An aspartate at the end of a β-strand, flanked by other acidic side chains and a lysine, marks this site on a two-component sensor kinase/response regulator hybrid from Zetaproteobacteria. Beside this acidic pocket runs a helix that exposes both hydrophobic and acidic residues.

The target sequence is: MRGNMSHKSKKLLLVDDDQTVLKLMTEVLTDFGHCVTSVPSARHALNHFTSAGQAFDLLITDICMPGMNGVELIKAVRAHNGTLPIIAISGFSEPEDQNEIAHYDARMLTKPVDFQTLKQTIDAL

The starting design is an 89-residue minibinder built around two helices: PPNLPPGEREREREREKKRKKELERELTIPMFMEYMSEKAYNDTLDRLELGEHGSEEGVAEDIALLPTLAAILEILAKLIEAVMPKYNQ

Modelled complex:
Amino acid sequence: MRGNMSHKSKKLLLVDDDQTVLKLMTEVLTDFGHCVTSVPSARHALNHFTSAGQAFDLLITDICMPGMNGVELIKAVRAHNGTLPIIAISGFSEPEDQNEIAHYDARMLTKPVDFQTLKQTIDAL
Amino acid sequence: PPNLPPGEREREREREKKRKKELERELTIPMFMEYMSEKAYNDTLDRLELGEHGSEEGVAEDIALLPTLAAILEILAKLIEAVMPKYNQ
């Protein structure tokens, strides 16, 4: 007999250079029931993929970041992992980025992030 | 933009990035509060076994008021910490 089925907890890597957004989104994603590792830059994110660390179930990254931006991060991740789900988060509606993000098999959501939409997007993965 | 001096072009690009990030933060905060506050209310109802179908309207709301407020205050504390990371002294 099946009881209350909960959504599977995922290991998330969250990347955003804005510390306020990073903290607030971490709280929301934790409330969704996930385990969140949050980092403030694309370089920190890549260190998690190259060290003896982490098998993540989902990468969530901001696009506009100083230094290596989110598109460059996605390209670097895809060079070694073609199947990892990726959600790119865009501010200010950057339409040309949408085509490039889709080319690398990633989904784009726009800021401000609708948290119900984010939850549904994650749950459908 | 037009032919700005090299230093001015870099400064203009930096100002736009900062403005964009400030706007993104300003838009994220109210969405966070709305989501977490509604979640706190619904979780309080569930925890107290006061689902809307199992209680008369208004009674469940009255009974859940104080615990919901307490949960919202914790959410506000988290928001304050997120907004004021440079003033933790």
């Amino acid at each position: 007999m099946r009881g209350n089925m909960s959504h599977k907890s995922k290991k998330l890597l969250l990347v955003d250079d804005d510390q306020t957004v990073l903290k607030l989104m971490t709280e929301v994603l934790t409330d969704f029931g996930h385990c969140v590792t949050s980092v403030p830059s694309a370089r920190h994110a890549l260190n998690h993929f190259t060290s003896a660390g982490q098998a993540f179930d989902l990468l969530i990254t901001d696009i506009c970041m100083p230094g290596m931006n989110g598109v460059e991060l996605i390209k670097a991740v895809r060079a070694h992992n073609g199947t990892l789900p990726i959600i790119a988060i865009s501010g200010f509606s950057e339409p040309e980025d949408q085509n490039e993000i889709a080319h690398y098999d990633a989904r784009m959501l726009t800021k401000p992030v609708d948290f119900q939409t984010l939850k549904q997007t994650i749950d459908a993965l | 933009p037009p032919n700005l001096p090299p230093g001015e072009r870099e400064r203009e690009r930096e100002r736009e990035k900062k403005r964009k990030k400030e706007l993104e933060r300003e838009l994220t905060i109210p969405m966070f509060m709305e989501y977490m506050s509604e979640k706190a209310y619904n979780d309080t109802l569930d925890r107290l076994e006061l689902g809307e179908h199992g209680s008369e309207e208004g009674v469940a709301e009255d009974i859940a008021l104080l615990p919901t407020l307490a949960a919202i205050l914790e959410i506000l504390a988290k928001l304050i910490e997120a907004v004021m990371p440079k003033y933790n002294q």

All structures and binding effects described here come from computational prediction, and none has been measured. Each mutant is made from, and compared with, the current lead, which at first is the starting design.

The first mutant, M31V, leaves predicted affinity about where it was. In the binder's first helix, M31 lies against the target loop at P112, V113 and D114, whereas the shorter valine meets target F115 instead. Elsewhere, binder K21 and R25 pick up packing against target C64 and V21 respectively, and binder K20 leaves target F92. The gains and losses seem to cancel, and the methionine stays.

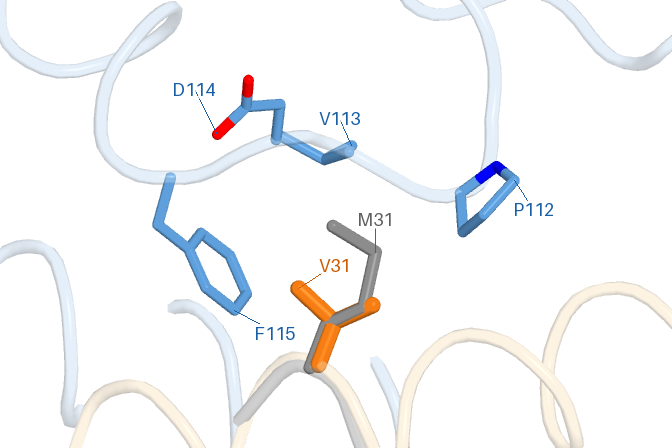
M31V beside target P112, V113, D114 and F115, with the old side chain in gray, the new one in orange and target residues in blue. Dashes in these pictures mark polar contacts in a single prediction; the text counts only contacts that most of the models share.

With A82Y, in the second helix, predicted affinity falls. The alanine sits against target K23 and L24, and its backbone hydrogen-bonds to target T20. The mutant cannot be placed reliably on the target, so its contacts are unknown, but a tyrosine ring may be too bulky for such a close approach.

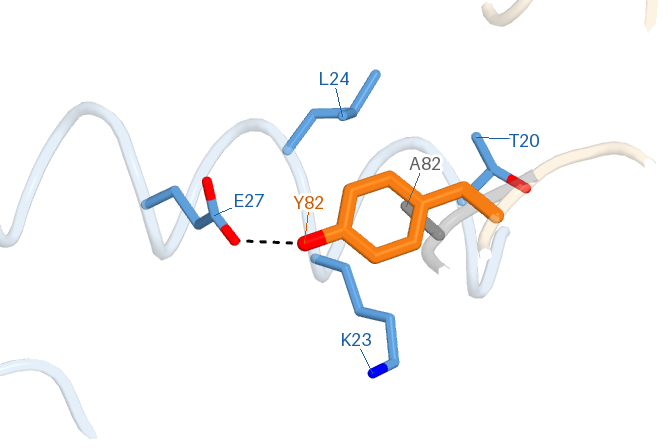
A82Y with target T20, K23, L24 and E27.

Y35L is expected to hurt badly. From the first helix, Y35 rests on a hydrophobic patch made by the target's V28, F32 and F115, and hydrogen-bonds to target D31. No dependable model of the new complex emerges. Leucine is still hydrophobic, but it lacks the hydroxyl and probably the reach to serve both the patch and its acidic rim.

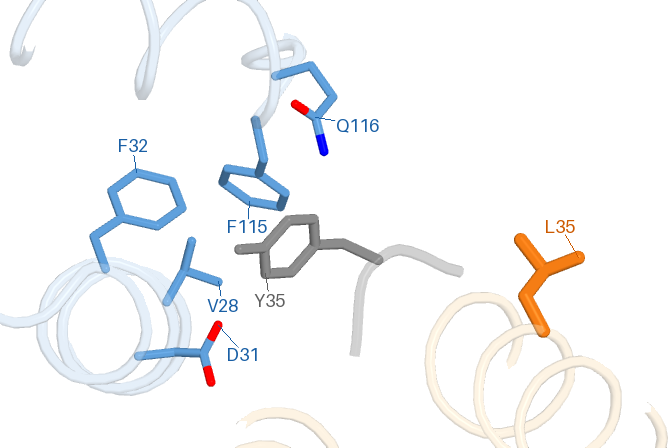
Y35L laid onto the earlier design's pose, with target V28, D31, F32, F115 and Q116.

Predicted affinity decreases with D43E. This first-helix aspartate has no persistent contact with the target, and glutamate keeps the charge while adding only a methylene. The mutant's placement is uncertain, and the contacts do not explain the loss.

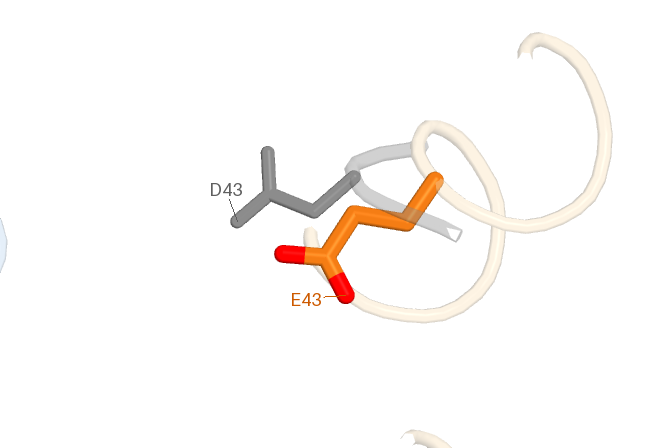
D43E, with no target residue near enough to be drawn.

K21R and K39Y come together, and predicted affinity falls sharply. Binder K21 reaches into the acidic pocket, forming salt bridges with target D16, D17 and D62 and a hydrogen bond to the backbone of C64, despite the nearby positive charge of target K111. Farther along the first helix, K39 pairs with target D31. Arginine's broad head may fit the pocket poorly, and tyrosine cannot keep a salt bridge. Neither mutation is tested alone and the new binding mode is unresolved, so the blame cannot be divided.

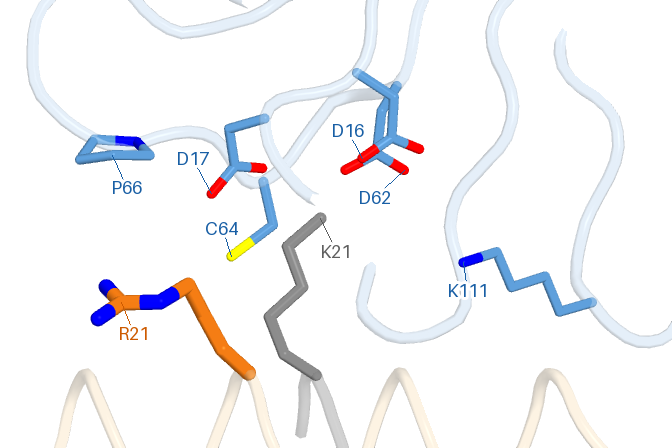
K21R among target D16, D17, D62, C64, P66 and K111.

K78Y, in the second helix, is expected to hurt. The lysine lies along target E27 and forms a salt bridge with it. Where the tyrosine ends up is unclear, but a neutral ring cannot replace that charge pairing.

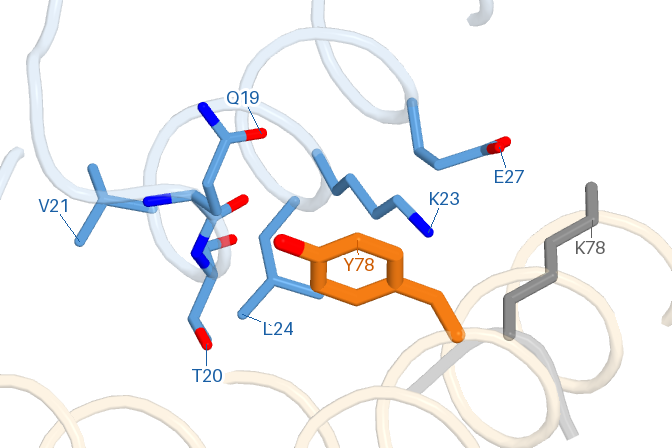
K78Y superimposed on the earlier design's pose, near target T20, K23, L24 and E27.

With K78S at the same position, predicted affinity also decreases. Serine is short and uncharged, and again there is no trustworthy geometry to inspect. Since a large and a small replacement both do worse, the likely common cause is loss of the positive charge facing target E27.

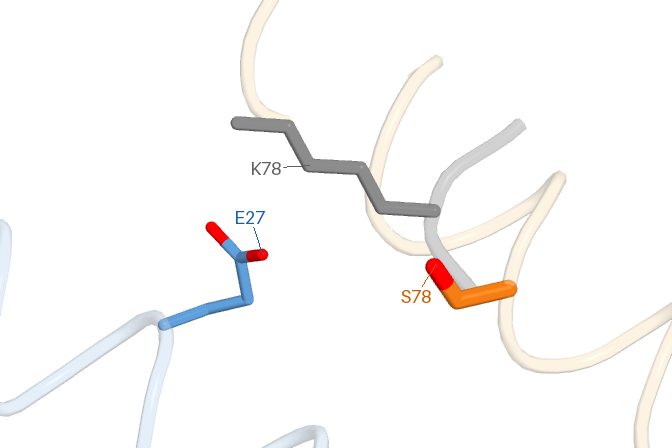
K78S laid onto the earlier design's pose, opposite target E27.

Combining F32L with A82G brings a large fall in predicted affinity. The binder's F32 covers L24, E27 and V28 on the target helix, and binder A82 meets the same helix at K23 and L24. Both mutations take away hydrophobic surface, and glycine also tends to destabilize helices. Either could matter, but the modelled complex is too uncertain to say more. The starting design is still the current lead.

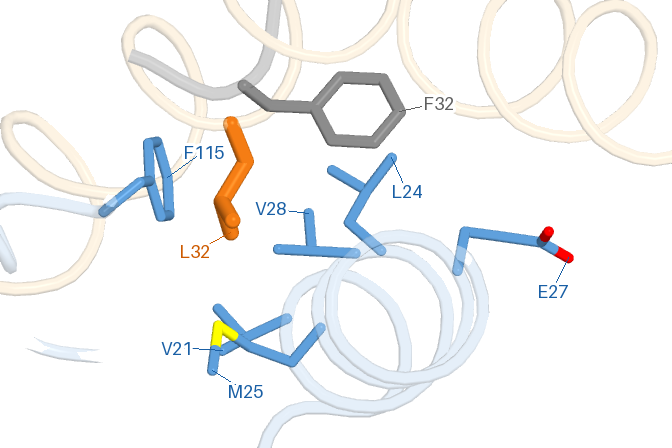
Binder F32L with target V21, L24, M25, E27, V28 and F115.

With P67A, predicted affinity rises. Neither proline nor alanine at this second-helix position keeps a contact with the target, but the binder settles into a different pose. Its I29 now meets target T20, while its M84 and Y87 reach target P112 and K111 respectively. In exchange, binder K21 loses its salt bridge to target D16, and binder R25 and M31 come away from target T20 and V113. Proline interrupts helical hydrogen bonding, so removing it plausibly lets the far end of this helix lie against the target loop. This mutant becomes the current lead.

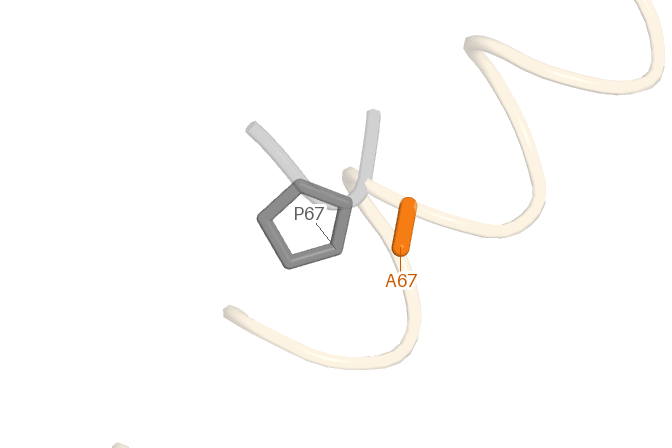
P67A, with the old binder laid onto the new pose and no target residue close enough to show.

I29V with E34K makes no real difference to predicted affinity. The isoleucine's packing against target T20 gives way to a valine that only grazes target L24. Binder position 34 has no lasting target contact with either charge, which may be why the reversal is tolerated. The pair is not carried forward.

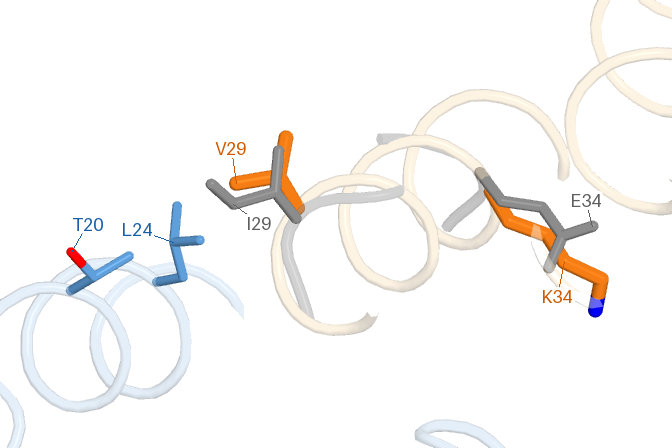
I29V and E34K, with target T20 and L24.

On its own, I29V likewise leaves predicted affinity essentially unchanged. The valine brushes target T20 and L24, so the isoleucine's fuller contact with T20 appears to contribute little. The current lead still carries only P67A.

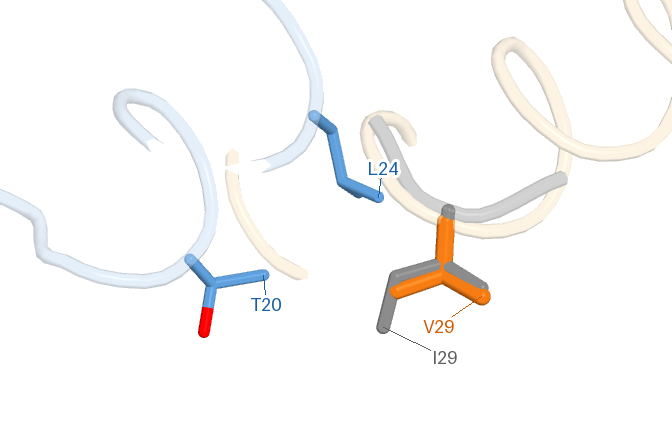
I29V beside target T20 and L24.

The pair D46E and L50I is expected to hurt. Neither first-helix position engages the target before or after, yet the pose moves. Binder K21 regains its salt bridge to target D16, and binder E24 and R25 gain packing against target G91 and D18. Lost are the very contacts that arrived with P67A, those of binder I29, M84 and Y87. This suggests that the current lead's pose is the more favorable one, though it does not show which mutation disturbs it.

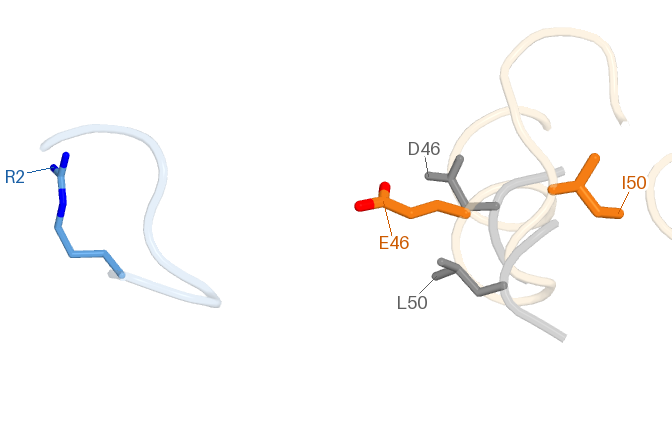
D46E and L50I, with target R2.

When I29V is paired with P30L, predicted affinity increases greatly. Binder position 29 trades target T20 for proper packing against target L24, and binder R25 recovers its contact with T20. Position 30 makes no regular target contact as either proline or leucine. Because I29V alone is neutral, the gain points to P30L, at least alongside the valine. A reasonable inference is that removing the proline regularizes the first helix in the middle of its binding stretch. Both mutations join P67A in the current lead.

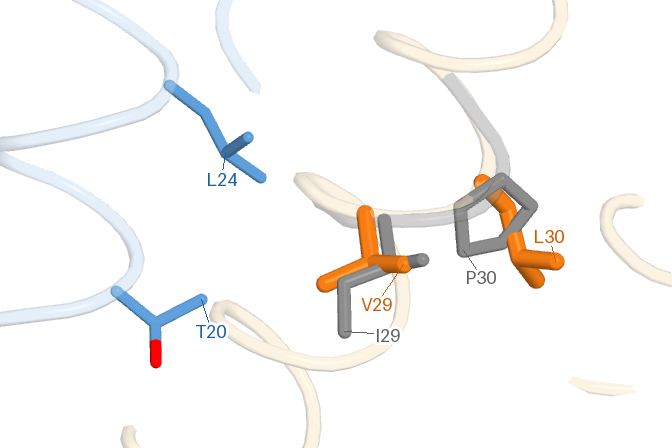
I29V and P30L, with target T20 and L24.

Predicted affinity holds steady with S37A. Neither side chain at this first-helix position makes a sustained contact with the target. Alanine generally favors helices more than serine does, but no benefit shows here, and the serine is kept.

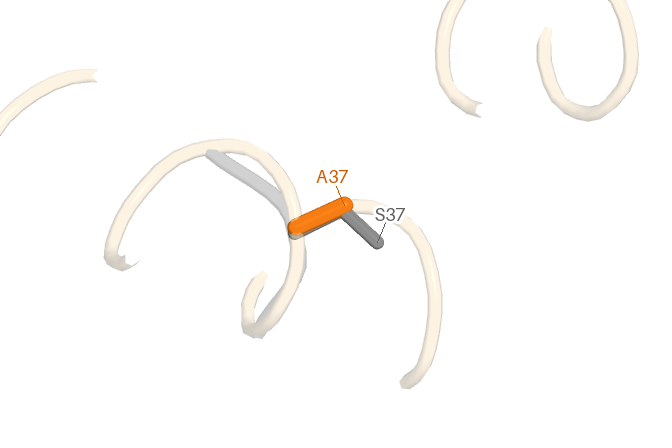
S37A, with no target residue within drawing distance.

H53S together with L73I is expected neither to help nor to hurt. Binder position 53 is in the connecting loop and position 73 is in the second helix, and neither holds onto the target before or after the change. The current lead stays as it is.

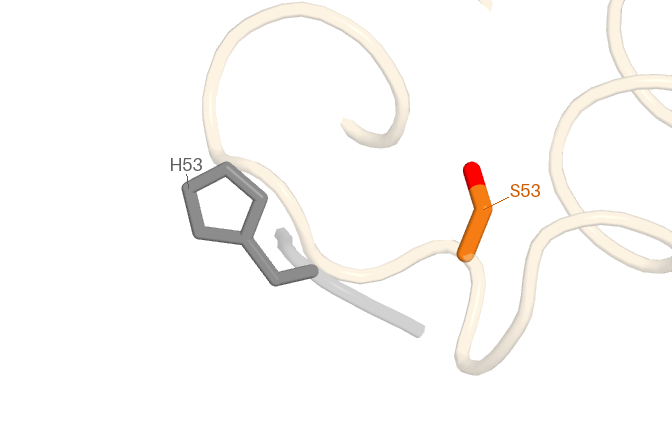
H53S, with the old binder superimposed on the new pose and no target residue near enough to show.

With F32Y and Y35N, predicted affinity falls steeply. The binder's new Y32 still covers target L24 and V28, and now hydrogen-bonds to E27. Binder N35, however, keeps only the contact with target F115, giving up the tyrosine's packing against target V28, D31 and F32 and its hydrogen bond to D31. The salt bridge from binder K39 to target D31 also goes. The two mutations are not separated, but these losses and the earlier Y35L result make position 35 the likelier cause. Neither is kept.

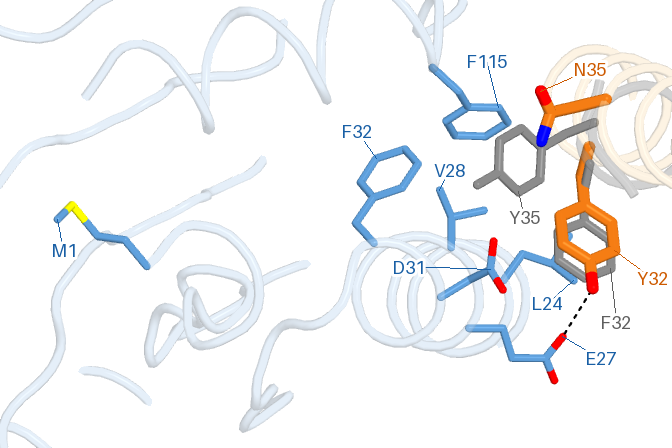
Binder F32Y and Y35N, with target L24, E27, V28, D31, F32 and F115.

The best design overall carries I29V, P30L and P67A. Its predicted affinity is far higher than that of the starting design, and its interface is modelled with confidence.

Its sequence is: PPNLPPGEREREREREKKRKKELERELTVLMFMEYMSEKAYNDTLDRLELGEHGSEEGVAEDIALLATLAAILEILAKLIEAVMPKYNQ

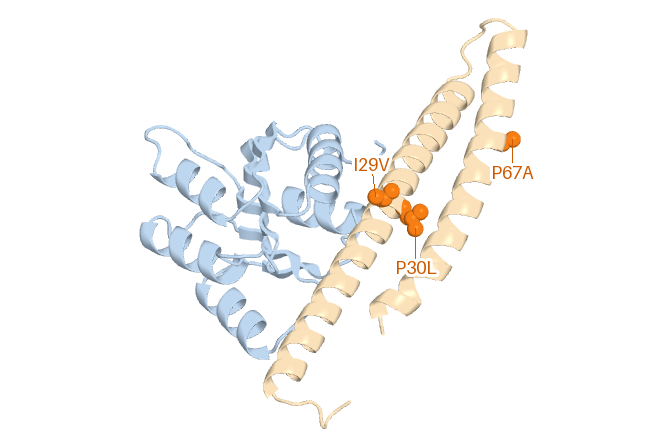
The whole final complex, with the target in pale blue, the binder in pale orange and the side chains that differ from the start as orange spheres.

For this target, the predictions favor a long binder helix with charged residues at both ends of its binding stretch and hydrophobic ones between. At the pocket, binder K21 pairs with target D17 and D62, binder R25 with target D18, and binder E24 with target K111. In the middle, binder T28 and V29 meet target V21 and L24, and the binder's F32 lays an aromatic ring over target L24, E27 and V28. Position 35 is best served by tyrosine, which covers the hydrophobic patch and hydrogen-bonds to target D31, with binder K39 adding a positive charge beside it. Around target P112, the binder offers the largely hydrophobic L27, M31, M84 and Y87, although valine is tolerated at position 31.

In the starting design, the predictions also prefer lysine at binder position 78 and alanine at 82, though neither is among the final design's steady contacts. They disfavor shrinking binder Y35, replacing K21 and K39 together, and trimming F32 and A82 together, and even conservative changes away from the interface can cost predicted affinity. Above all, they favor keeping the charged and aromatic contacts on helices free of the prolines at 30 and 67: both gains come with the removal of a proline that does not itself engage the target.